Shaping a minibinder against a DUF1905 protein

The starting design was an 85-residue helical minibinder, set against the strands, loops and a helix of its target, a DUF1905 domain-containing protein from the Terrabacteria group.

Starting binder: SDELVTMIAFAKHVFTEGVSDGEIYEEYSDYVKDNYGDVDEMEKEKLIRSYIKEDIKVFEELAKEYPDYKDLFNKLIDKLKKLLQ

Target: MHIVFDGEIIFWRGPAPWYFVTVPEVESREIKAISNVVTYGWGVIPVRVRIGDTEWKTSLFPKDDRYLVPIKADIRKAEQLEEGDEVTVELEIQE

This is the structural model for those sequences.
């Protein structure tokens, strides 16, 4: 499954502090529909992510009826990203 | 609660994706920089350690409150405690 969306970088204090982009509602429902086939468990879904020129592997976090894409510090520094920035996110979810 | 589900997902992510101690520490370091600006290195380290200790306490309470997830939260607690050594 390949998904492309625009989103805003948000901060979550935690407990452990972390940065995310929220997957929009429609795309989140598409991901949820296949989640039982692709999950590591507890709704955690392995994903390949691209923002700008940077591509990495991570996992999606379930929150409310949506998913969060974690954006770790080295990615934020490489792409010069800060809280509140709008980004285009590409997700690839494989079984 | 919804926050609990997110905390479980975070703990699981750390171990399934092999998040390093350095990566976790860097997130606390960035949090301190964002909230306190450019403090000297000694003060920065004290603030980072204080927040790590605070978060350890939160996970300790979660481990007690939710025994089904005790082993998962204890593994994360141990990882966070290593940052304080």
């Amino acid at each position: 499954m390949h998904i492309v969306f625009d989103g805003e970088i948000i901060f979550w204090r935690g407990p452990a502090p972390w940065y995310f982009v929220t997957v929009p509602e429609v795309e989140s429902r598409e991901i949820k529909a296949i989640s039982n086939v692709v999950t590591y468990g507890w709704g955690v879904i392995p994903v390949r992510v691209r923002i700008g020129d940077t591509e990495w592997k991570t996992s999606l976090f379930p929150k409310d009826d949506r998913y969060l894409v974690p954006i770790k510090a080295d990615i934020r520094k490489a792409e010069q990203l800060e809280e509140g920035d709008e980004v285009t996110v590409e997700l690839e979810i494989q079984e | 609660s919804d926050e609990l589900v997110t905390m479980i997902a975070f703990a699981k992510h750390v171990f399934t994706e092999g998040v390093s101690d350095g990566e976790i520490y860097e997130e606390y370091s960035d949090y301190v920089k964002d909230n306190y600006g450019d403090v000297d290195e000694m003060e920065k380290e004290k603030l980072i350690r204080s927040y790590i200790k605070e978060d350890i306490k939160v996970f300790e309470e979660l481990a007690k409150e939710y025994p089904d997830y005790k082993d998962l939260f204890n593994k994360l607690i141990d990882k966070l405690k290593k940052l304080l050594q």

The binder's first helix lay across the target's aromatic W12, W18, W42 and F61. Its second helix presented acidic side chains to target K72, R76 and K77, and all three contacting helices met the target loop running from R13 to P17. These structures, like every binding outcome that follows, were computational predictions rather than observations. Each mutant was compared with the parent, the best design so far, and its changes were kept only if it improved on that parent.

We begin with E3N+T6E+Y28I. In helix 1, E3 had formed a salt bridge with target K63, and T6 had touched target W12 and the P62 backbone. In helix 2, Y28 had rested on target A16 and P17. Given these changes, the binder was predicted to bind far worse. It could not be placed reliably on the target, so no contact could explain the loss.

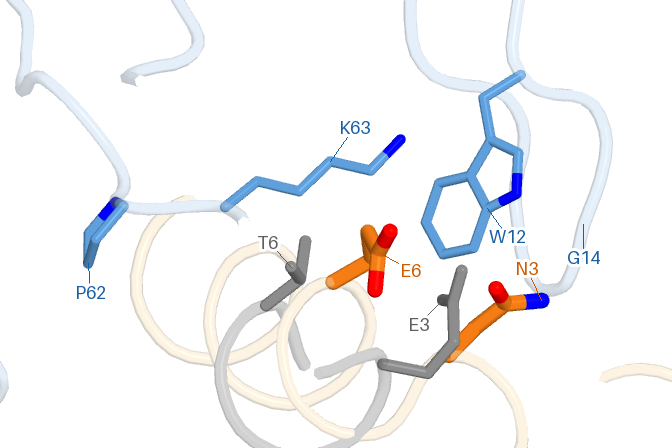
T6E and E3N near target W12, P62 and K63, with old side chains gray, new ones orange and target residues blue. Only one of the repeated predictions is pictured each time, with dashes for its possible hydrogen bonds; only those that persist from model to model count as bonds in the text.

In E26M+E27I+D55E, the changes fell on helix 2 glutamates paired with target K77 and R76, and on a helix 3 aspartate paired with target R13. Once they were made, the modelled interaction was severely undermined. Again no dependable placement emerged. Lost charge pairing was a plausible cause, though no single change could be blamed.

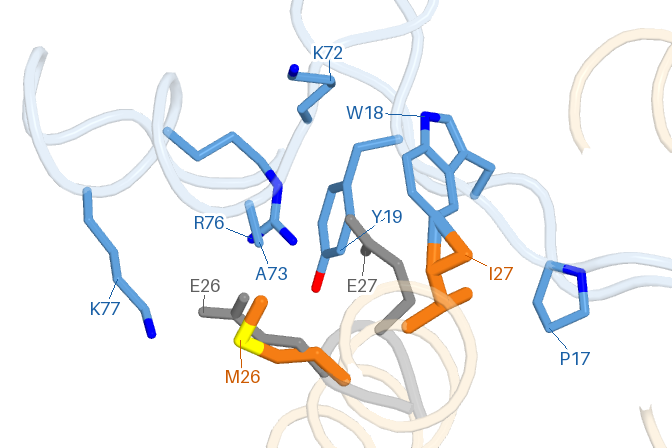
E27I and E26M near target W18, A73, R76 and K77.

K12R exchanged a helix 1 lysine lying against target W42. The prediction classed this mutant as roughly affinity-neutral. Arginine lay against the same ring, suggesting that either long, positive side chain would serve.

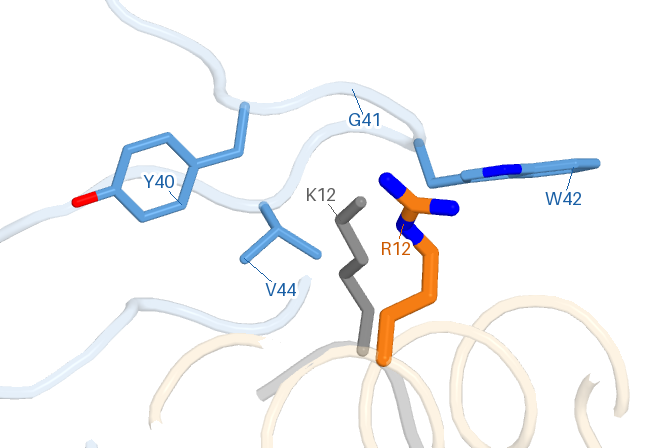
K12R beside target Y40, W42 and V44.

D30Y replaced a helix 2 aspartate that bridged to target R76 and K77. With tyrosine there, the binder was expected to bind about as well as before. The new ring leaned on target Y19, perhaps offsetting the lost salt bridges.

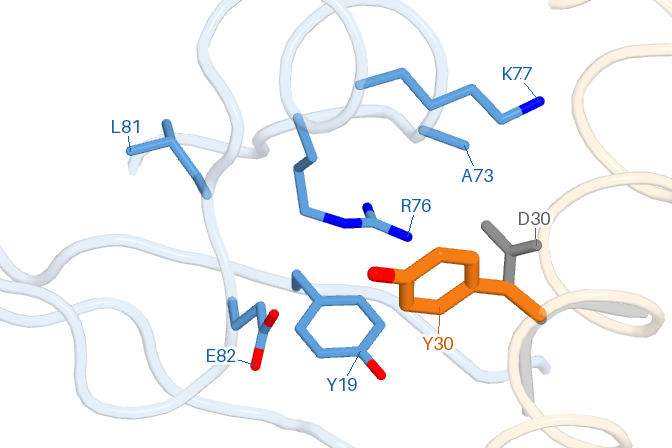
D30Y with target Y19, R76 and K77.

H13W enlarged a helix 1 residue that hydrogen-bonded to target S59 and touched F61. After this change, the computed interaction was stronger, and the mutant became the parent. Tryptophan reached target W18, S59, F61 and P70 and hydrogen-bonded to T58. Its broader ring probably filled a largely nonpolar space that histidine had only partly occupied.

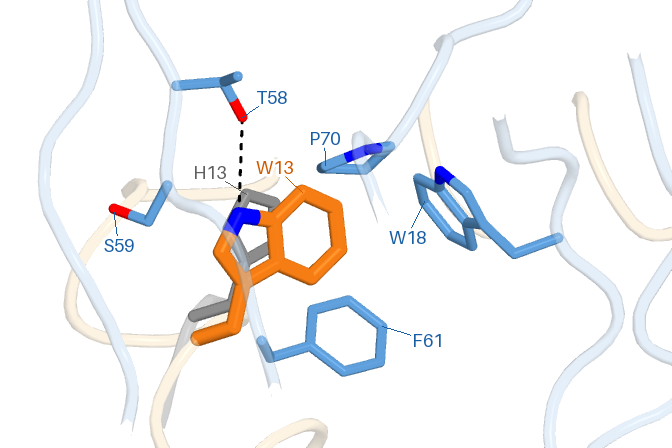
H13W among target W18, T58, S59, F61 and P70.

Next came F10P+E17R+I24L. In helix 1, F10 had touched target W12, A16 and F61, and E17 had hydrogen-bonded to target T58, while I24 in helix 2 had met target W18. The mutant was predicted to be affinity-reducing. Proline kept only target A16, arginine found no lasting partner, and leucine merely grazed target W18. Proline may also have distorted the helix, since it cannot donate a backbone hydrogen bond.

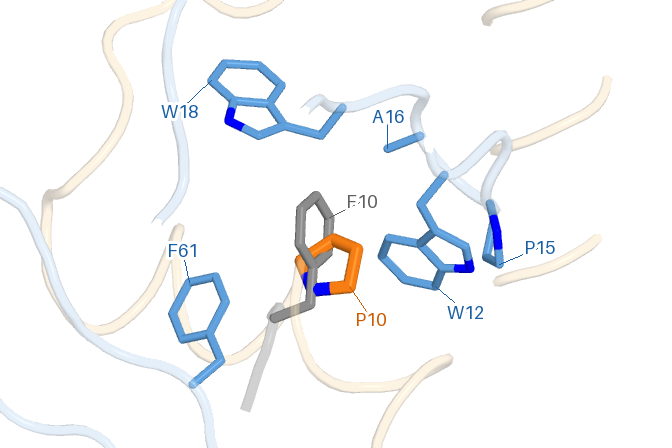
F10P near target W12, A16, W18 and F61.

M7I altered a helix 1 residue nestled against target W12 and P15. Given isoleucine, the binder was predicted to bind better, and the change was kept. The same partners remained, while binder E3 gained a hydrogen bond to target W12 and a salt bridge to K63. The stiffer, branched side chain may have seated this end of the helix more snugly.

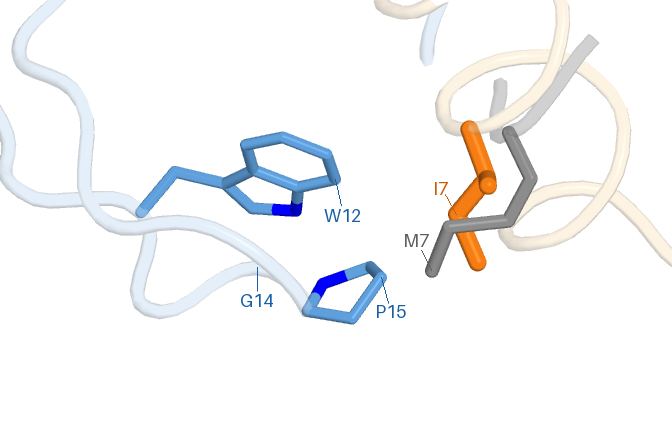
M7I beside target W12, G14 and P15.

T16A+E23D shortened a helix 1 threonine touching target Y40 and a helix 2 glutamate that paired with target K72 but sat near the like-charged D74. With both made, the modelled interaction was strengthened, giving a new parent. Alanine met target V44, aspartate kept the salt bridge without the acidic neighbor, and binder W13 and E17 gained hydrogen bonds to target S59. Closer seating, reduced repulsion or both could have been responsible.

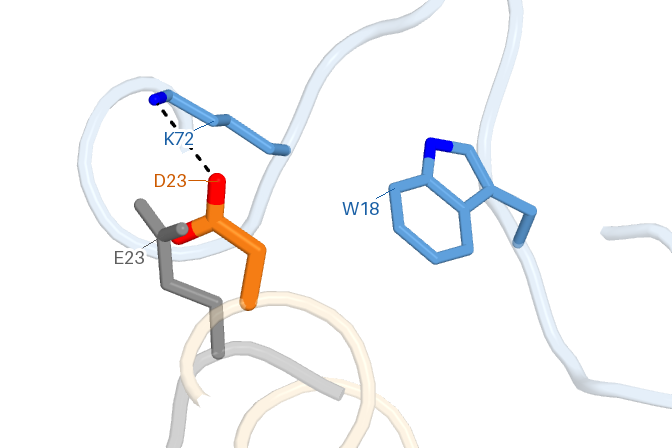
E23D with target W18 and K72.

In E27I+D34K+Y51F, binder E27 had engaged target W18, R76 and the A73 backbone. D34, farther along helix 2, had hydrogen-bonded to target Y19, and Y51 in helix 3 had only brushed target R13. This mutant's predicted class was affinity-reducing. Isoleucine touched target F11, P17, W18 and Y19, lysine kept the Y19 bond and paired with target E83, and phenylalanine stayed marginal. The added packing perhaps failed to replace the glutamate's polar bonds.

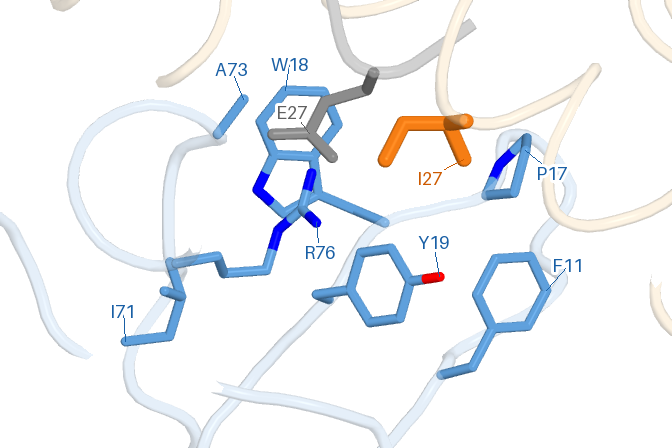
E27I among target F11, P17, W18, Y19 and R76.

I24L, now alone, moved the branch point of a helix 2 side chain resting on target W18. With leucine, the binder was expected to bind worse. That contact survived, but binder W13 lost its hydrogen bonds to target S59, and binder A16 left target V44. The same shifts had accompanied the unrelated changes just before, so they offered no specific explanation.

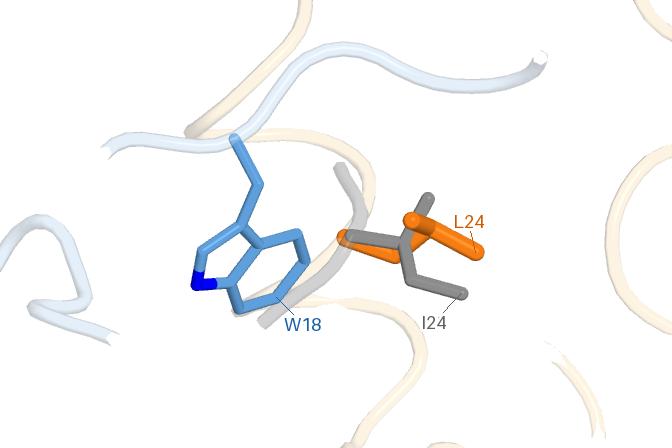
I24L beside target W18.

I7L made the same swap in helix 1, against target W12 and P15. Once it was made, the predicted interaction weakened. Leucine kept both partners, but binder E3 lost its bond to target W12, and binder T6 and A9 lost some packing. Side-chain shape apparently mattered here beyond simple hydrophobicity.

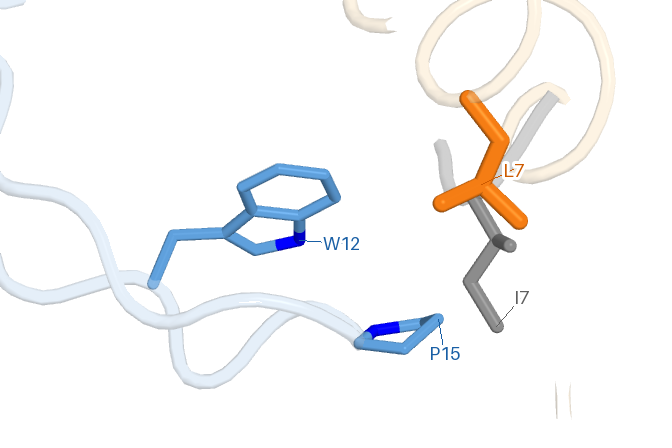
I7L with target W12 and P15.

Y28N removed the helix 2 ring covering target A16 and P17. The prediction classed it as strongly affinity-reducing. Asparagine hydrogen-bonded to target R13 instead, and binder I7 and F10 came away from target W12. A small polar group was probably a poor substitute for an aromatic face against proline.

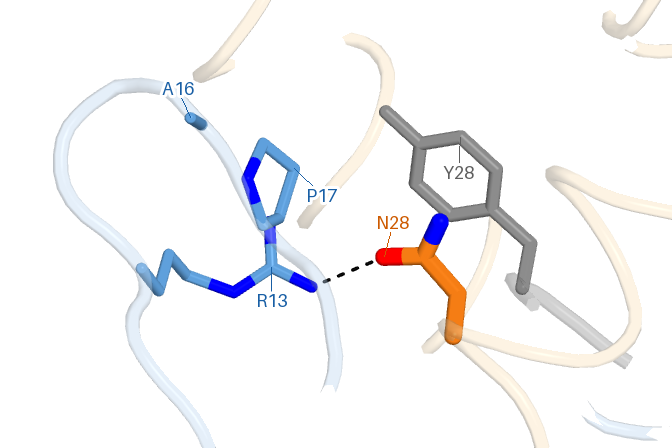
Y28N near target R13, A16 and P17.

D34L replaced the helix 2 aspartate hydrogen-bonded to target Y19. Given this change, the binder was predicted to bind worse. Leucine scarcely reached the tyrosine, so it likely surrendered a polar bond without gaining useful packing.

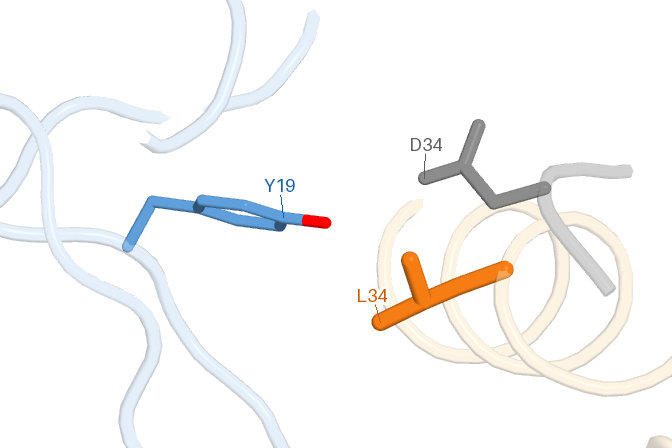
D34L beside target Y19.

In T6Y+E26L+Y28M, binder T6 had touched target W12 and K63, E26 had met target A73 and K77, and Y28 had covered target A16 and P17. After these changes, the computed interaction was undermined. The new tyrosine spread onto target F20, F61 and L68, but leucine lost the salt bridge and methionine held only target P17. The helix 2 losses may have dominated, or the bulky tyrosine may have displaced its neighbors.

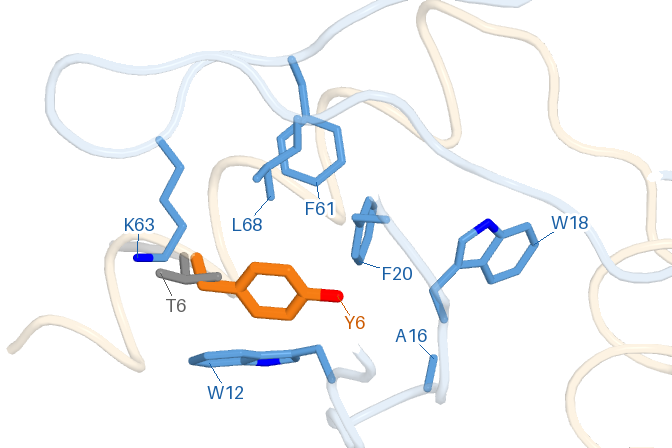
T6Y among target W12, F20, F61, K63 and L68.

E17L+Y31Q changed a helix 1 glutamate hydrogen-bonded to target T58 and S59, and a helix 2 tyrosine lying on target F11, R13 and P17. The mutant was predicted to be sharply affinity-reducing. Leucine touched target Y40 and S59 without hydrogen bonds, while glutamine bonded to target R13 and kept P17 but lost F11. Either the missing polar group or the missing ring could have been costly.

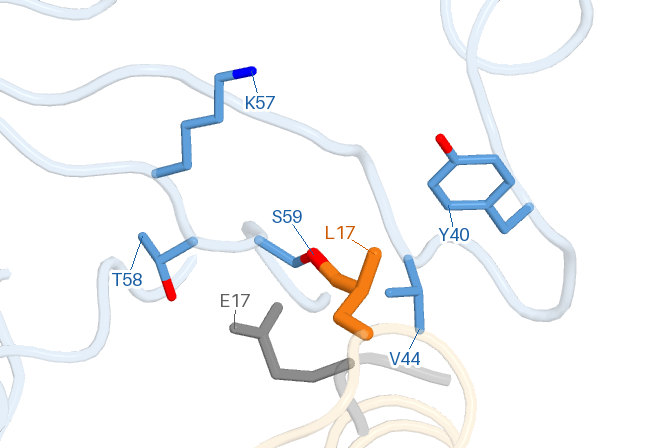
E17L near target Y40, T58 and S59.

T6D+E27Q added a charge where threonine had touched target W12 and K63, and removed one where glutamate had held target R76 and the A73 backbone. With this pair, the binder was expected to bind worse. Aspartate paired with target K63 but left W12 and sat near the acidic D64. Glutamine kept target W18 and bonded to the I71 backbone. The new salt bridge seemingly did not repay the repulsion and lost contacts.

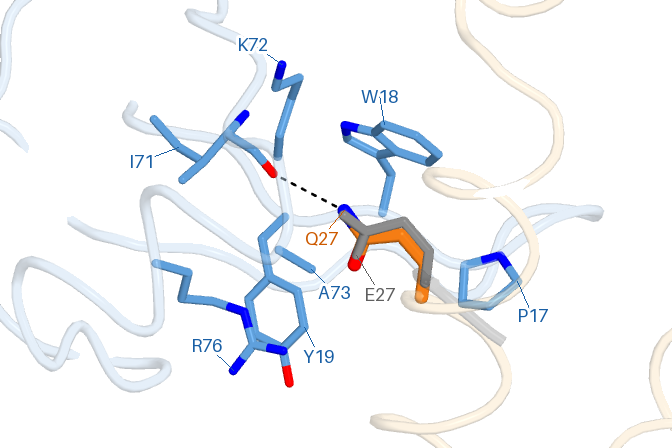
E27Q with target W18, I71, A73 and R76.

F10A stripped away the helix 1 ring set among target W12, A16 and W18. Once it was made, the modelled interaction was greatly weakened. Alanine reached only target W18, probably leaving a gap in the middle of the aromatic surface.

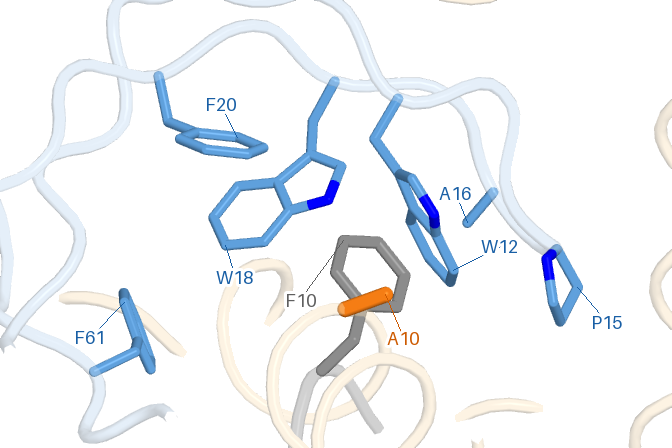
F10A among target W12, A16, W18 and F61.

I7Y put a ring where isoleucine had met target W12 and P15. Its predicted class was strongly affinity-reducing. Tyrosine touched both, yet binder E3 lost its bond to target W12, and binder W13 lost its bond to the target S59 backbone. The extra bulk may have nudged helix 1 out of position.

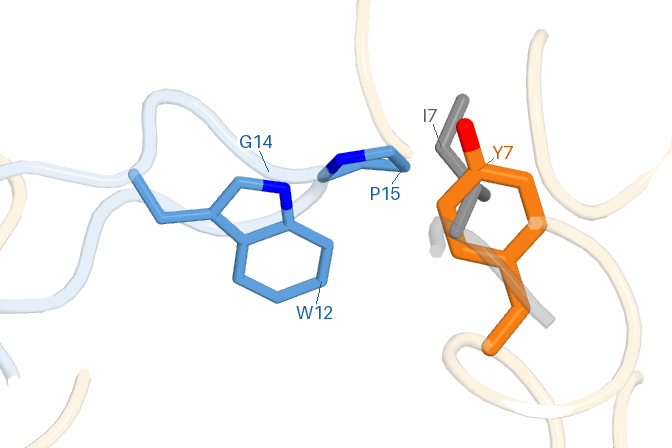
I7Y beside target W12, G14 and P15.

A9G+K12R+E17S lay wholly in helix 1, where alanine had touched target F61, lysine target W42, and glutamate target T58 and S59. Given these changes, the binder was predicted to bind better, and all were kept. Glycine hardly touched target F61, arginine stayed on W42, and serine hydrogen-bonded to S59. K12R had been about neutral in an earlier parent, which hinted at the other changes without separating them. Serine may have supplied a hydrogen bond with less flexibility to give up.

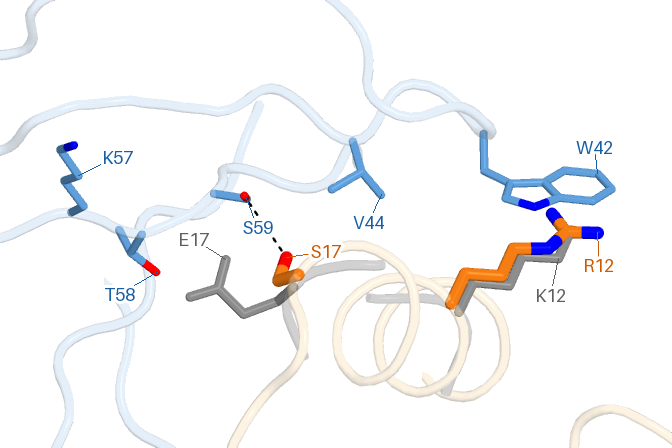
E17S and K12R near target W42, T58 and S59.

That mutant was the best design overall. It carried M7I+A9G+K12R+H13W+T16A+E17S+E23D, had a confidently modelled interface, and was predicted to bind far better than the starting design.

Final binder: SDELVTIIGFARWVFASGVSDGDIYEEYSDYVKDNYGDVDEMEKEKLIRSYIKEDIKVFEELAKEYPDYKDLFNKLIDKLKKLLQ

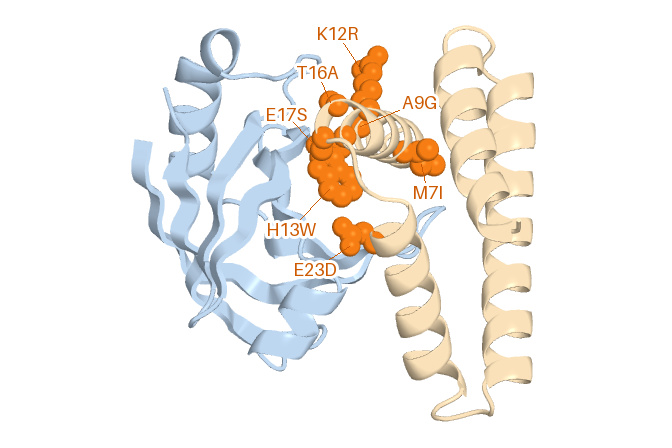
The whole final complex, with the target pale blue, the binder pale orange and side chains that differ from the start as orange spheres.

So what did this target want from a binder? Along helix 1, the predictions favored aromatic rings against the target's own, with phenylalanine at binder position 10 and tryptophan at 13. At position 7, facing target W12 and P15, they preferred isoleucine to methionine, leucine and especially tyrosine. Lysine or arginine served at 12. Small residues at 9, 16 and 17, with a hydrogen-bonding group at 17, were favored only in combinations, as was aspartate at 23.

Along helix 2, the predictions favored isoleucine at 24 against target W18, tyrosine at 28 over target P17, and a hydrogen-bonding aspartate at 34 for target Y19. Evidence from combined changes also supported keeping binder Y31 and the acidic E26, E27 and D55, whereas D30 could trade its charge for packing. The predictions argued against removing the rings at 10 and 28, crowding position 7, and replacing polar partners with aliphatic side chains. Touching more of the target did not by itself improve predicted binding.